Researcher: The target is a bacterial plasmid stabilization protein: MLKIVRPDSYIKRELKFFKKHSELIDQYSKALKLLSINPHHRSLRLHAIKTKQCHSISINMQYRVLLTLRLMNDGKIVLIDIGNHDVYLN

The starting antibody Fv, with heavy (HC) and light (LC) chains each numbered sequentially, is: VH: QVQLVQSGAEVKKPGASVKVSCKGSGYNKKVVFIHWVRQAPGQRLEWIGEIDLGDSKTKYNQKFKGRVTLTVDISASTAYMELSSLRSEDTAVYYCARNDVKIDSLIWGQGTLVTVSS VL: DVVMTQSPLSLPVTPGEPASISCRSSQSLVDDDGDIDLNWYLQKPGQSPQLLIYGASNRFSGVPDRFSGSGSGTDFTLKISRVEAEDVGVYYCMQGLEKPHTFGQGTKVEIK

Computed backbone of the complex, before any changes:
Amino acid sequence: MLKIVRPDSYIKRELKFFKKHSELIDQYSKALKLLSINPHHRSLRLHAIKTKQCHSISINMQYRVLLTLRLMNDGKIVLIDIGNHDVYLN
Amino acid sequence: QVQLVQSGAEVKKPGASVKVSCKGSGYNKKVVFIHWVRQAPGQRLEWIGEIDLGDSKTKYNQKFKGRVTLTVDISASTAYMELSSLRSEDTAVYYCARNDVKIDSLIWGQGTLVTVSS
Amino acid sequence: DVVMTQSPLSLPVTPGEPASISCRSSQSLVDDDGDIDLNWYLQKPGQSPQLLIYGASNRFSGVPDRFSGSGSGTDFTLKISRVEAEDVGVYYCMQGLEKPHTFGQGTKVEIK
Repeated sequence: MLKIVRPDSYIKRELKFFKKHSELIDQYSKALKLLSINPHHRSLRLHAIKTKQCHSISINMQYRVLLTLRLMNDGKIVLIDIGNHDVYLN
Repeated sequence: QVQLVQSGAEVKKPGASVKVSCKGSGYNKKVVFIHWVRQAPGQRLEWIGEIDLGDSKTKYNQKFKGRVTLTVDISASTAYMELSSLRSEDTAVYYCARNDVKIDSLIWGQGTLVTVSS
Repeated sequence: DVVMTQSPLSLPVTPGEPASISCRSSQSLVDDDGDIDLNWYLQKPGQSPQLLIYGASNRFSGVPDRFSGSGSGTDFTLKISRVEAEDVGVYYCMQGLEKPHTFGQGTKVEIK
């Protein structure tokens, strides 16, 4: 399993996001678990963000809530940001 | 609707350790922190540290310089604070508190009196 | 560490009269998103602290509307429009922006 790293800057964003979207917590937890097993799983819809050397995944396919992450070569995944679809439009 | 229930009062000698438990509900599968705060007699509230229930990541107040250890047993819905090398100035009421993701603020347990005396 | 300073430290009040408590921080409590990490708690005699106000101005569920919070930056105020007997206790402000999180000295509100 890949190690998910949640830096303090991400945790702050995570808390602010779920203050407004607490109904998505269970789907988020499932997405992180799946991400640790297989980041290329179809339901995650992994996309490269070409200008930032990072990726995004969908937390919920129907509401397009996204989180931004960096895939590391040492088996780590570093979470960067979380937000609605418009945050990741590049 | 979440209540935090702490273990009972403790009397310890200087140099000993104490482990306080904090039982709640909903500890699994949530983005939640358990904080620990103490209040010595006649003193202000003092933050000891926190543990992230999602990944067990801890942050500590440097004042306690490695004397404090925070842990959690998710299956038992119980968080623990262990304070070692006790001194008389560690006599205080120790609180656990939970931040709720929605309100981003603290909901407190009932407190545990720890008395350190020779 | 962020120093939190409350005034007054003792506040005897007559029931039905307003009360005001000041909290000042040694640095701004506004975060990078413009949110304010300042909370107010009431510790009634013999009880643990209970949340009154979060984010400087938001009342927690079940808190009477006679309680209001205001302020930004470094200066914050808790107001009680009409003090009732059940409002006695020690009021604390707390900053959650920097670690360690820190509390004010407390303001003891009591009926005179």

Modeller: All structures and binding outcomes here are computed predictions, not measurements.

Researcher: Is HC N28S with K29M deleterious to binding?

Modeller: Yes, it is predicted to be deleterious. In CDR-H1, Asn28 has no stable partner and Lys29 only grazes target Ile25 and Asp26. The variant cannot be placed reliably, so contacts cannot explain the loss.

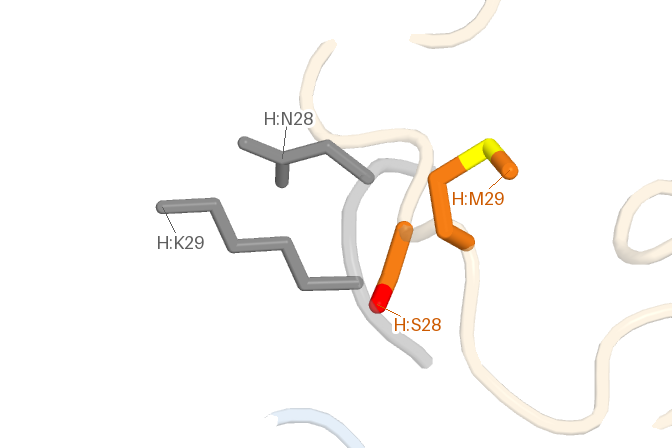
HC N28S and K29M, with old side chains gray and new ones orange; target residues, otherwise blue, are too distant to appear. These views use one predicted model apiece and draw its polar contacts as dashes; only those that persist from model to model count as bonds in the text.

Researcher: Does HC K30V strengthen the hold on the target?

Modeller: Yes, predicted binding strengthens, making this the current lead. Lys30 in CDR-H1 has no lasting contact, whereas valine rests against target Tyr28, taking over from HC Val31. A compact nonpolar group plausibly suits that aromatic surface.

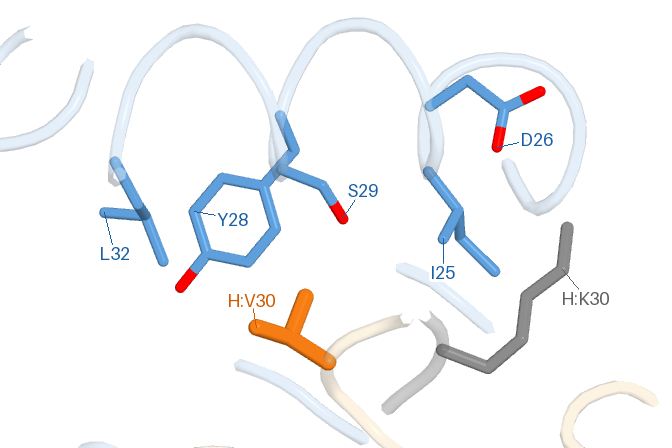
HC K30V beside target Tyr28, Ser29 and Leu32.

Researcher: How would binding shift with HC K29N and V31Y?

Modeller: It would likely weaken sharply. In the current lead, HC Lys29 touches target Ile25 and pairs with Asp26, while HC Val31 nestles against target Glu14, Phe18 and Ile25. The variant has no dependable pose; a lost salt bridge or an oversized ring could be responsible.

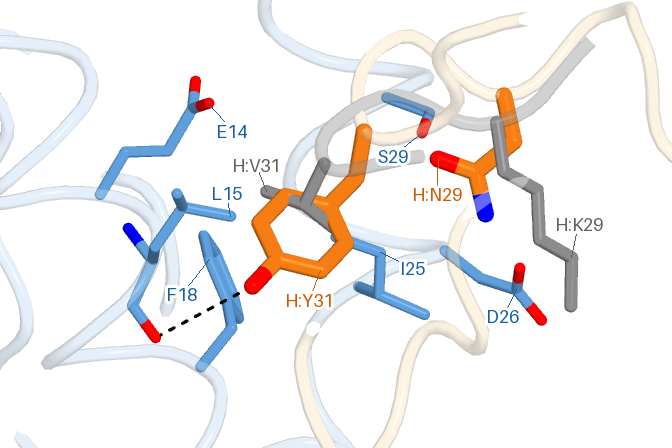
HC K29N and V31Y with target Glu14, Phe18, Ile25 and Asp26.

Researcher: Would you expect LC D33R to destabilise the complex?

Modeller: Yes, the complex is likely much less stable. Asp33 in CDR-L1 forms a salt bridge with target Lys16. Arginine may repel that lysine, though the variant's placement is uncertain.

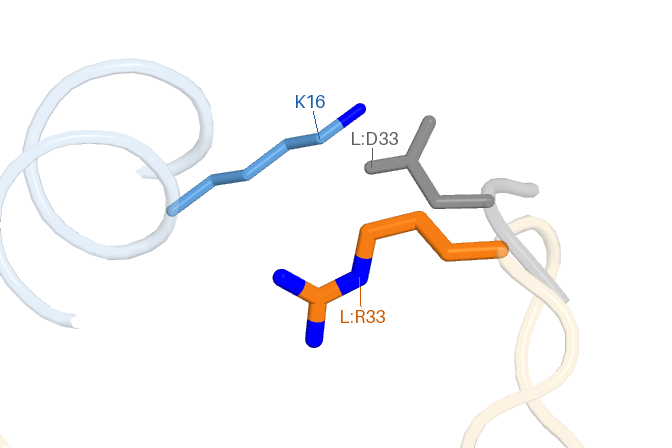
LC D33R beside target Lys16.

Researcher: Is HC I103T deleterious?

Modeller: No, it is predicted to be advantageous and joins the current lead. Neither isoleucine nor the smaller, more polar threonine steadily touches the target from this CDR-H3 position, so contacts leave the gain unexplained.

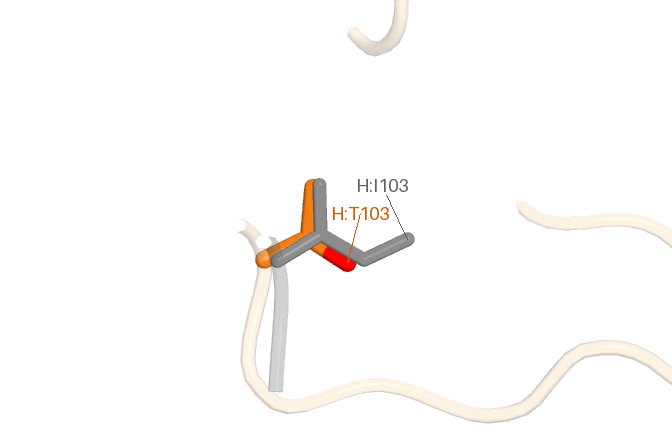
HC I103T, with no target residue close enough to show.

Researcher: Does HC D55K strengthen binding?

Modeller: No, modelled binding gets weaker. Asp55 in CDR-H2 forms a salt bridge with target Arg6, while lysine lies against target Ile4 instead. That contact apparently cannot offset reversing the charge near arginine.

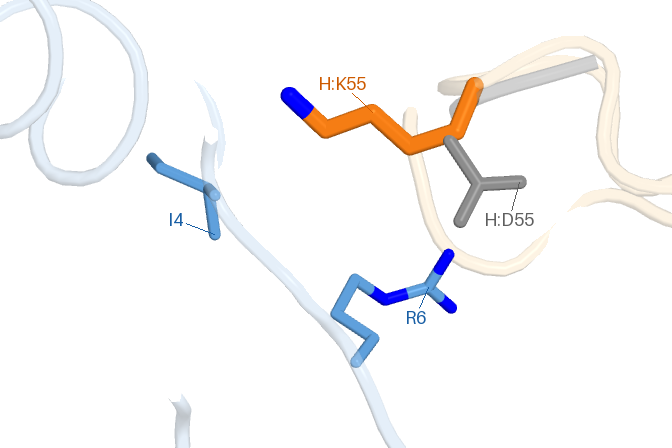
HC D55K with target Ile4 and Arg6.

Researcher: How would binding shift with LC H101Y?

Modeller: It is not expected to shift, so histidine stays. Neither ring at this CDR-L3 position makes a persistent target contact, which fits a neutral result.

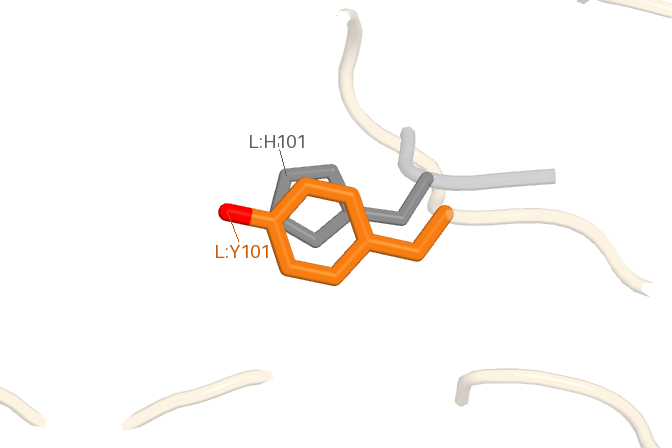
LC H101Y, with no target residue within drawing distance.

Researcher: Would you expect HC F33R to destabilise the complex?

Modeller: Yes, it is likely destabilised. Phe33 in CDR-H1 covers target Ile11 and Leu15; arginine keeps only Leu15 and probably suits this hydrophobic patch poorly. HC Val30 gains contacts with target Ser29 and Leu32, but LC Asp33 loses its salt bridge to target Arg13.

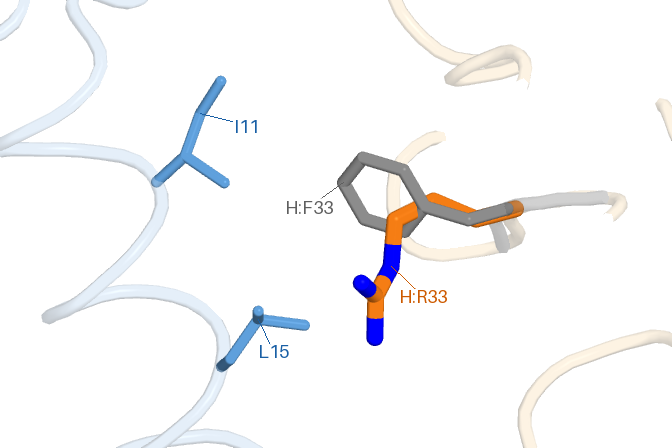
HC F33R against target Ile11 and Leu15.

Researcher: Is LC D33N deleterious?

Modeller: Yes, the prediction is weaker binding. Aspartate pairs with target Arg13 and Lys16, whereas asparagine only touches and hydrogen-bonds to Lys16. LC Asp31 and Asp35 also lose their bridges to that lysine. Removing the charge with little in return seems to loosen this loop's grip.

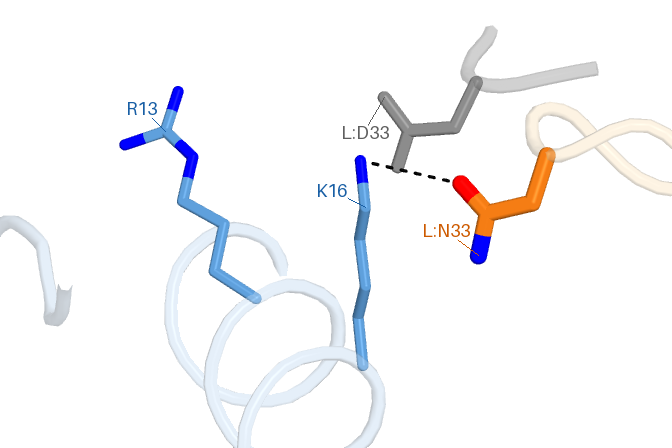
LC D33N with target Arg13 and Lys16.

Researcher: Does HC V31G with K57V strengthen the hold?

Modeller: No, predicted binding gets far weaker. Valine's packing against target Glu14, Phe18 and Ile25 gives way to glancing glycine contacts. In CDR-H2, replacing Lys57 removes a salt bridge to target Asp8 and a hydrogen bond to the target's Arg6 backbone. Either loss could matter, and new HC Val30 contacts do not compensate.

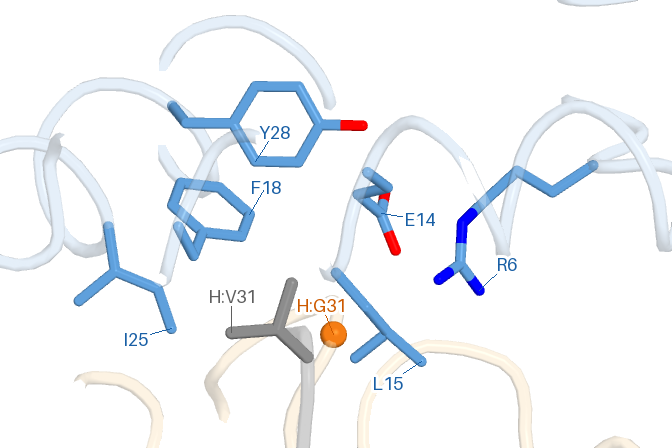
HC V31G among target Glu14, Leu15, Phe18 and Ile25.

Researcher: How would binding shift with LC D35L?

Modeller: It is expected to weaken. Asp35 in CDR-L1 pairs with target Lys16, while leucine merely brushes target Lys19. The bridge from LC Asp33 to target Arg13 also disappears, suggesting that the acid helps hold the loop against this basic helix.

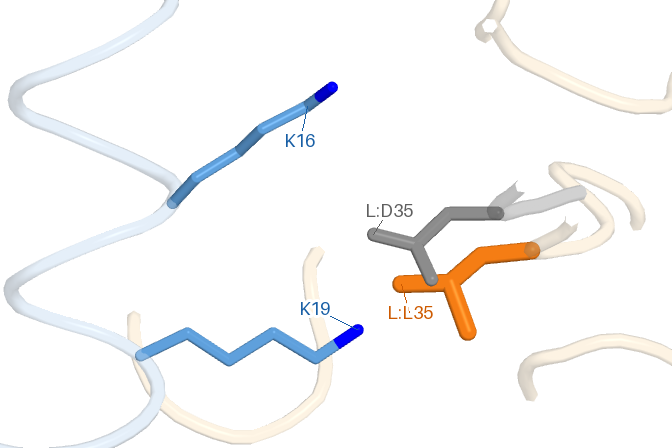
LC D35L near target Lys16 and Lys19.

Researcher: Would you expect HC G54F with LC D33W to destabilise the complex?

Modeller: No, it is likely stabilised, and both replacements enter the current lead. Gly54 in CDR-H2 has no stable contact, but phenylalanine reaches target Ile4, Arg6 and Leu32. LC Trp33 trades salt bridges for packing along target Lys12, Arg13 and Lys16, whose long side chains can accommodate a ring. HC Val31 gains target Leu15, while HC Asp55 loses its bridge to target Arg6. Added packing probably outweighs the lost ion pairs, though neither replacement can be credited alone.

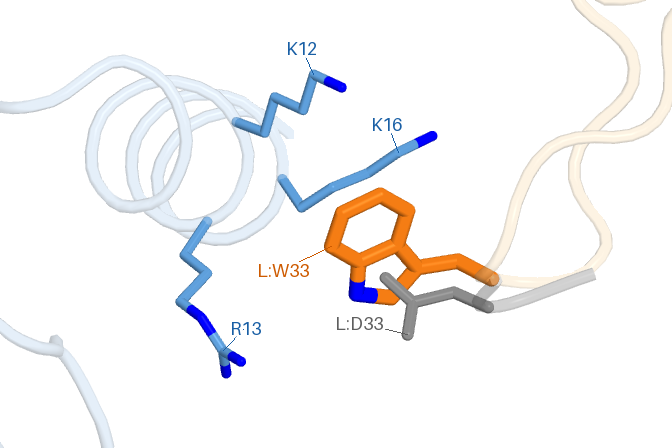
LC D33W with target Lys12, Arg13 and Lys16.

Researcher: Is HC V31E deleterious?

Modeller: Yes, it is predicted to be severely deleterious. Valine fits against target Glu14, Leu15 and Phe18. Glutamate loses Leu15 and brings its negative charge close to Glu14, so repulsion is a plausible cause. HC Val30 also stops packing against target Ser29.

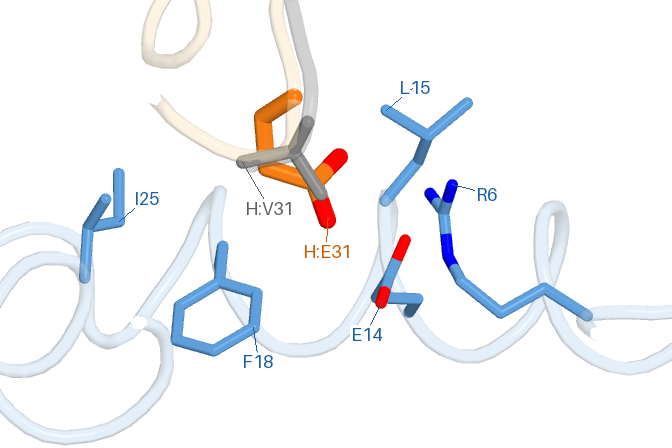
HC V31E beside target Glu14, Leu15 and Phe18.

Researcher: Does LC D31E strengthen binding?

Modeller: No, computed binding stays roughly where it is, and aspartate remains. The longer CDR-L1 acid switches its salt bridge from target Lys16 to Lys12, while HC Asp104 and LC Asp35 pick up target Lys19. The exchange seems even.

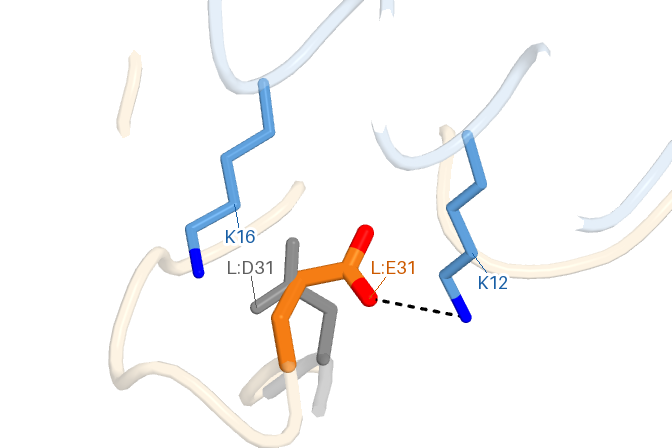
LC D31E with target Lys12 and Lys16.

Researcher: How would binding shift with HC K29F?

Modeller: No real shift is predicted, so lysine stays. Phenylalanine gives up the salt bridge to target Asp26 without finding a partner, and HC Val31 loses target Leu15. That bridge appears dispensable here.

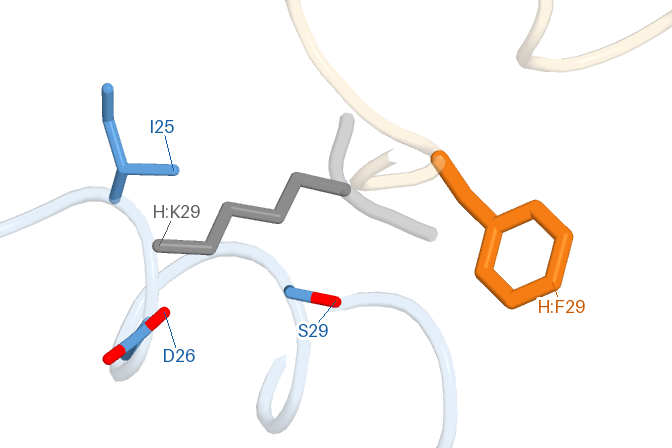
HC K29F near target Ile25, Asp26 and Ser29.

Researcher: Would you expect LC D31G to destabilise the complex?

Modeller: No, stability likely stays the same, and the current lead stands. Glycine drops the bridge to target Lys16, and HC Val31 again loses target Leu15. LC Asp35 may be enough to satisfy that lysine.

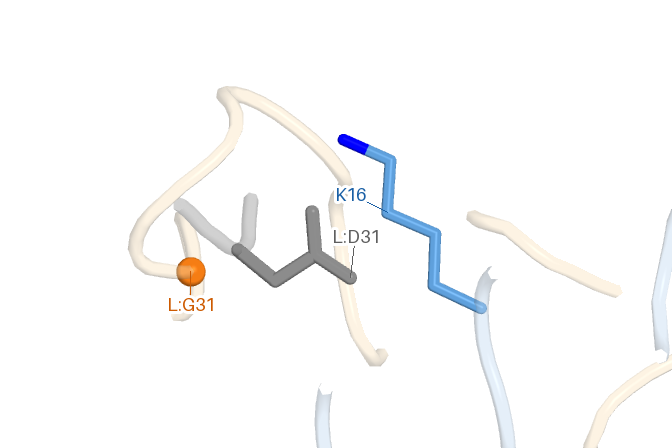
LC D31G near target Lys16.

Researcher: Is HC V30A with F33I deleterious?

Modeller: No, the pair is predicted to be neutral and is not kept. Alanine retains target Tyr28 and Ser29, including the backbone hydrogen bond, but loses Leu32. Isoleucine holds target Leu15 but not Ile11. HC Val31 and LC Trp33 lose target Leu15 and Arg13, respectively. Smaller side chains seem tolerable here when they remain nonpolar.

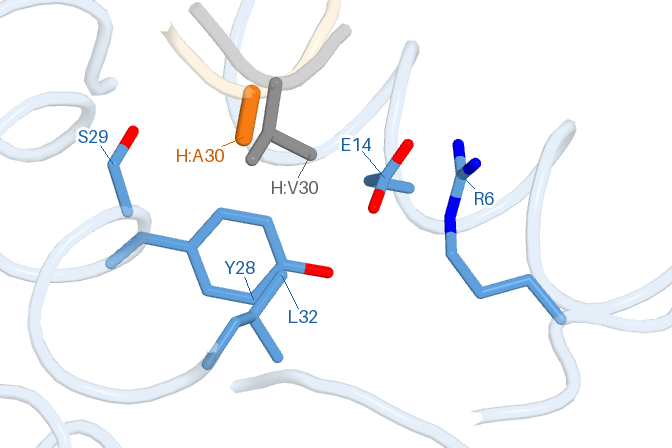
HC V30A with target Tyr28, Ser29 and Leu32.

Researcher: Does LC W33Q strengthen the hold?

Modeller: No, predicted binding is about level, so tryptophan stays. Glutamine keeps target Lys16 but not Lys12 or Arg13; HC Asp104 gains target Lys19 and HC Val31 loses target Leu15. The ring appears unnecessary, hinting that HC Phe54 supplies much of the earlier paired gain.

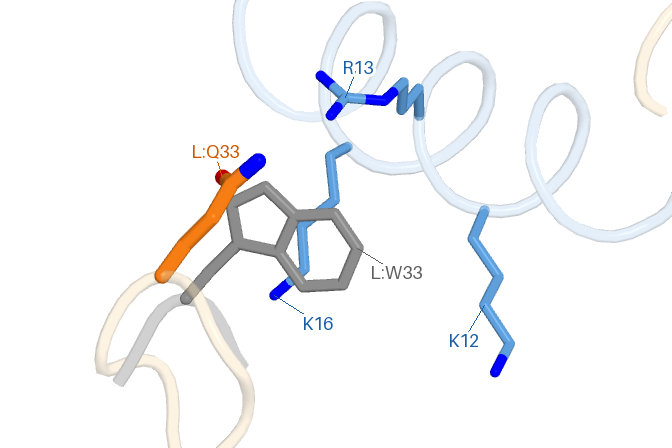
LC W33Q with target Lys12, Arg13 and Lys16.

Researcher: Which design ranks best overall?

Modeller: The one carrying HC K30V, G54F and I103T with LC D33W. It has a confidently modelled interface and is predicted to bind far better than the start: VH: QVQLVQSGAEVKKPGASVKVSCKGSGYNKVVVFIHWVRQAPGQRLEWIGEIDLFDSKTKYNQKFKGRVTLTVDISASTAYMELSSLRSEDTAVYYCARNDVKTDSLIWGQGTLVTVSS VL: DVVMTQSPLSLPVTPGEPASISCRSSQSLVDDWGDIDLNWYLQKPGQSPQLLIYGASNRFSGVPDRFSGSGSGTDFTLKISRVEAEDVGVYYCMQGLEKPHTFGQGTKVEIK

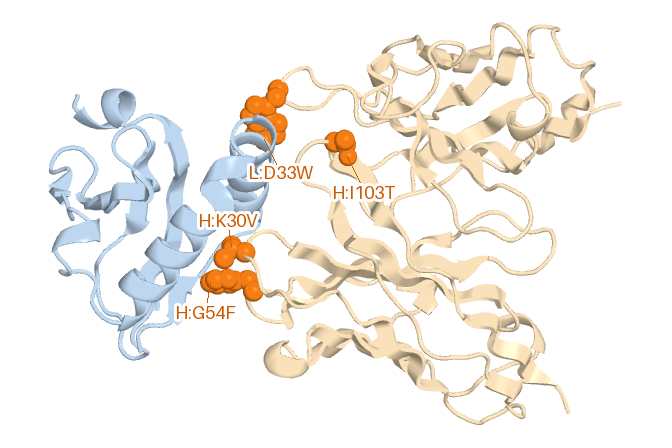
The final complex, target pale blue and binder pale orange, with side chains that differ from the start as orange spheres.

Researcher: What does this target want from a binder?

Modeller: The predictions favour a nonpolar centre bordered by complementary charges. At HC 31, they favour valine against target Glu14, Leu15 and Phe18. Glutamate there is very costly, as are the pairs containing glycine or tyrosine. HC 30 suits a small nonpolar residue beside target Tyr28 and Ser29, and HC 33 a hydrophobic one over target Leu15. HC Phe54 probably extends the packing to target Ile4, Arg6 and Leu32, while HC Thr103 helps without a steady contact.

Around that centre, the models favour acids at HC 52 and 55 near target Arg6, lysines at HC 57 and 59 by target Asp8, and LC Asp35 facing target Lys16, although only HC 55 and LC 35 among these are varied alone. LC 33 does better with aspartate than asparagine, yet accepts tryptophan or glutamine alongside HC Phe54. HC 29 and LC 31 are forgiving in the final design. Above all, the predictions argue against placing like charges together, as with lysine at HC 55, arginine at LC 33 or glutamate at HC 31, and against putting arginine on the hydrophobic patch under HC 33.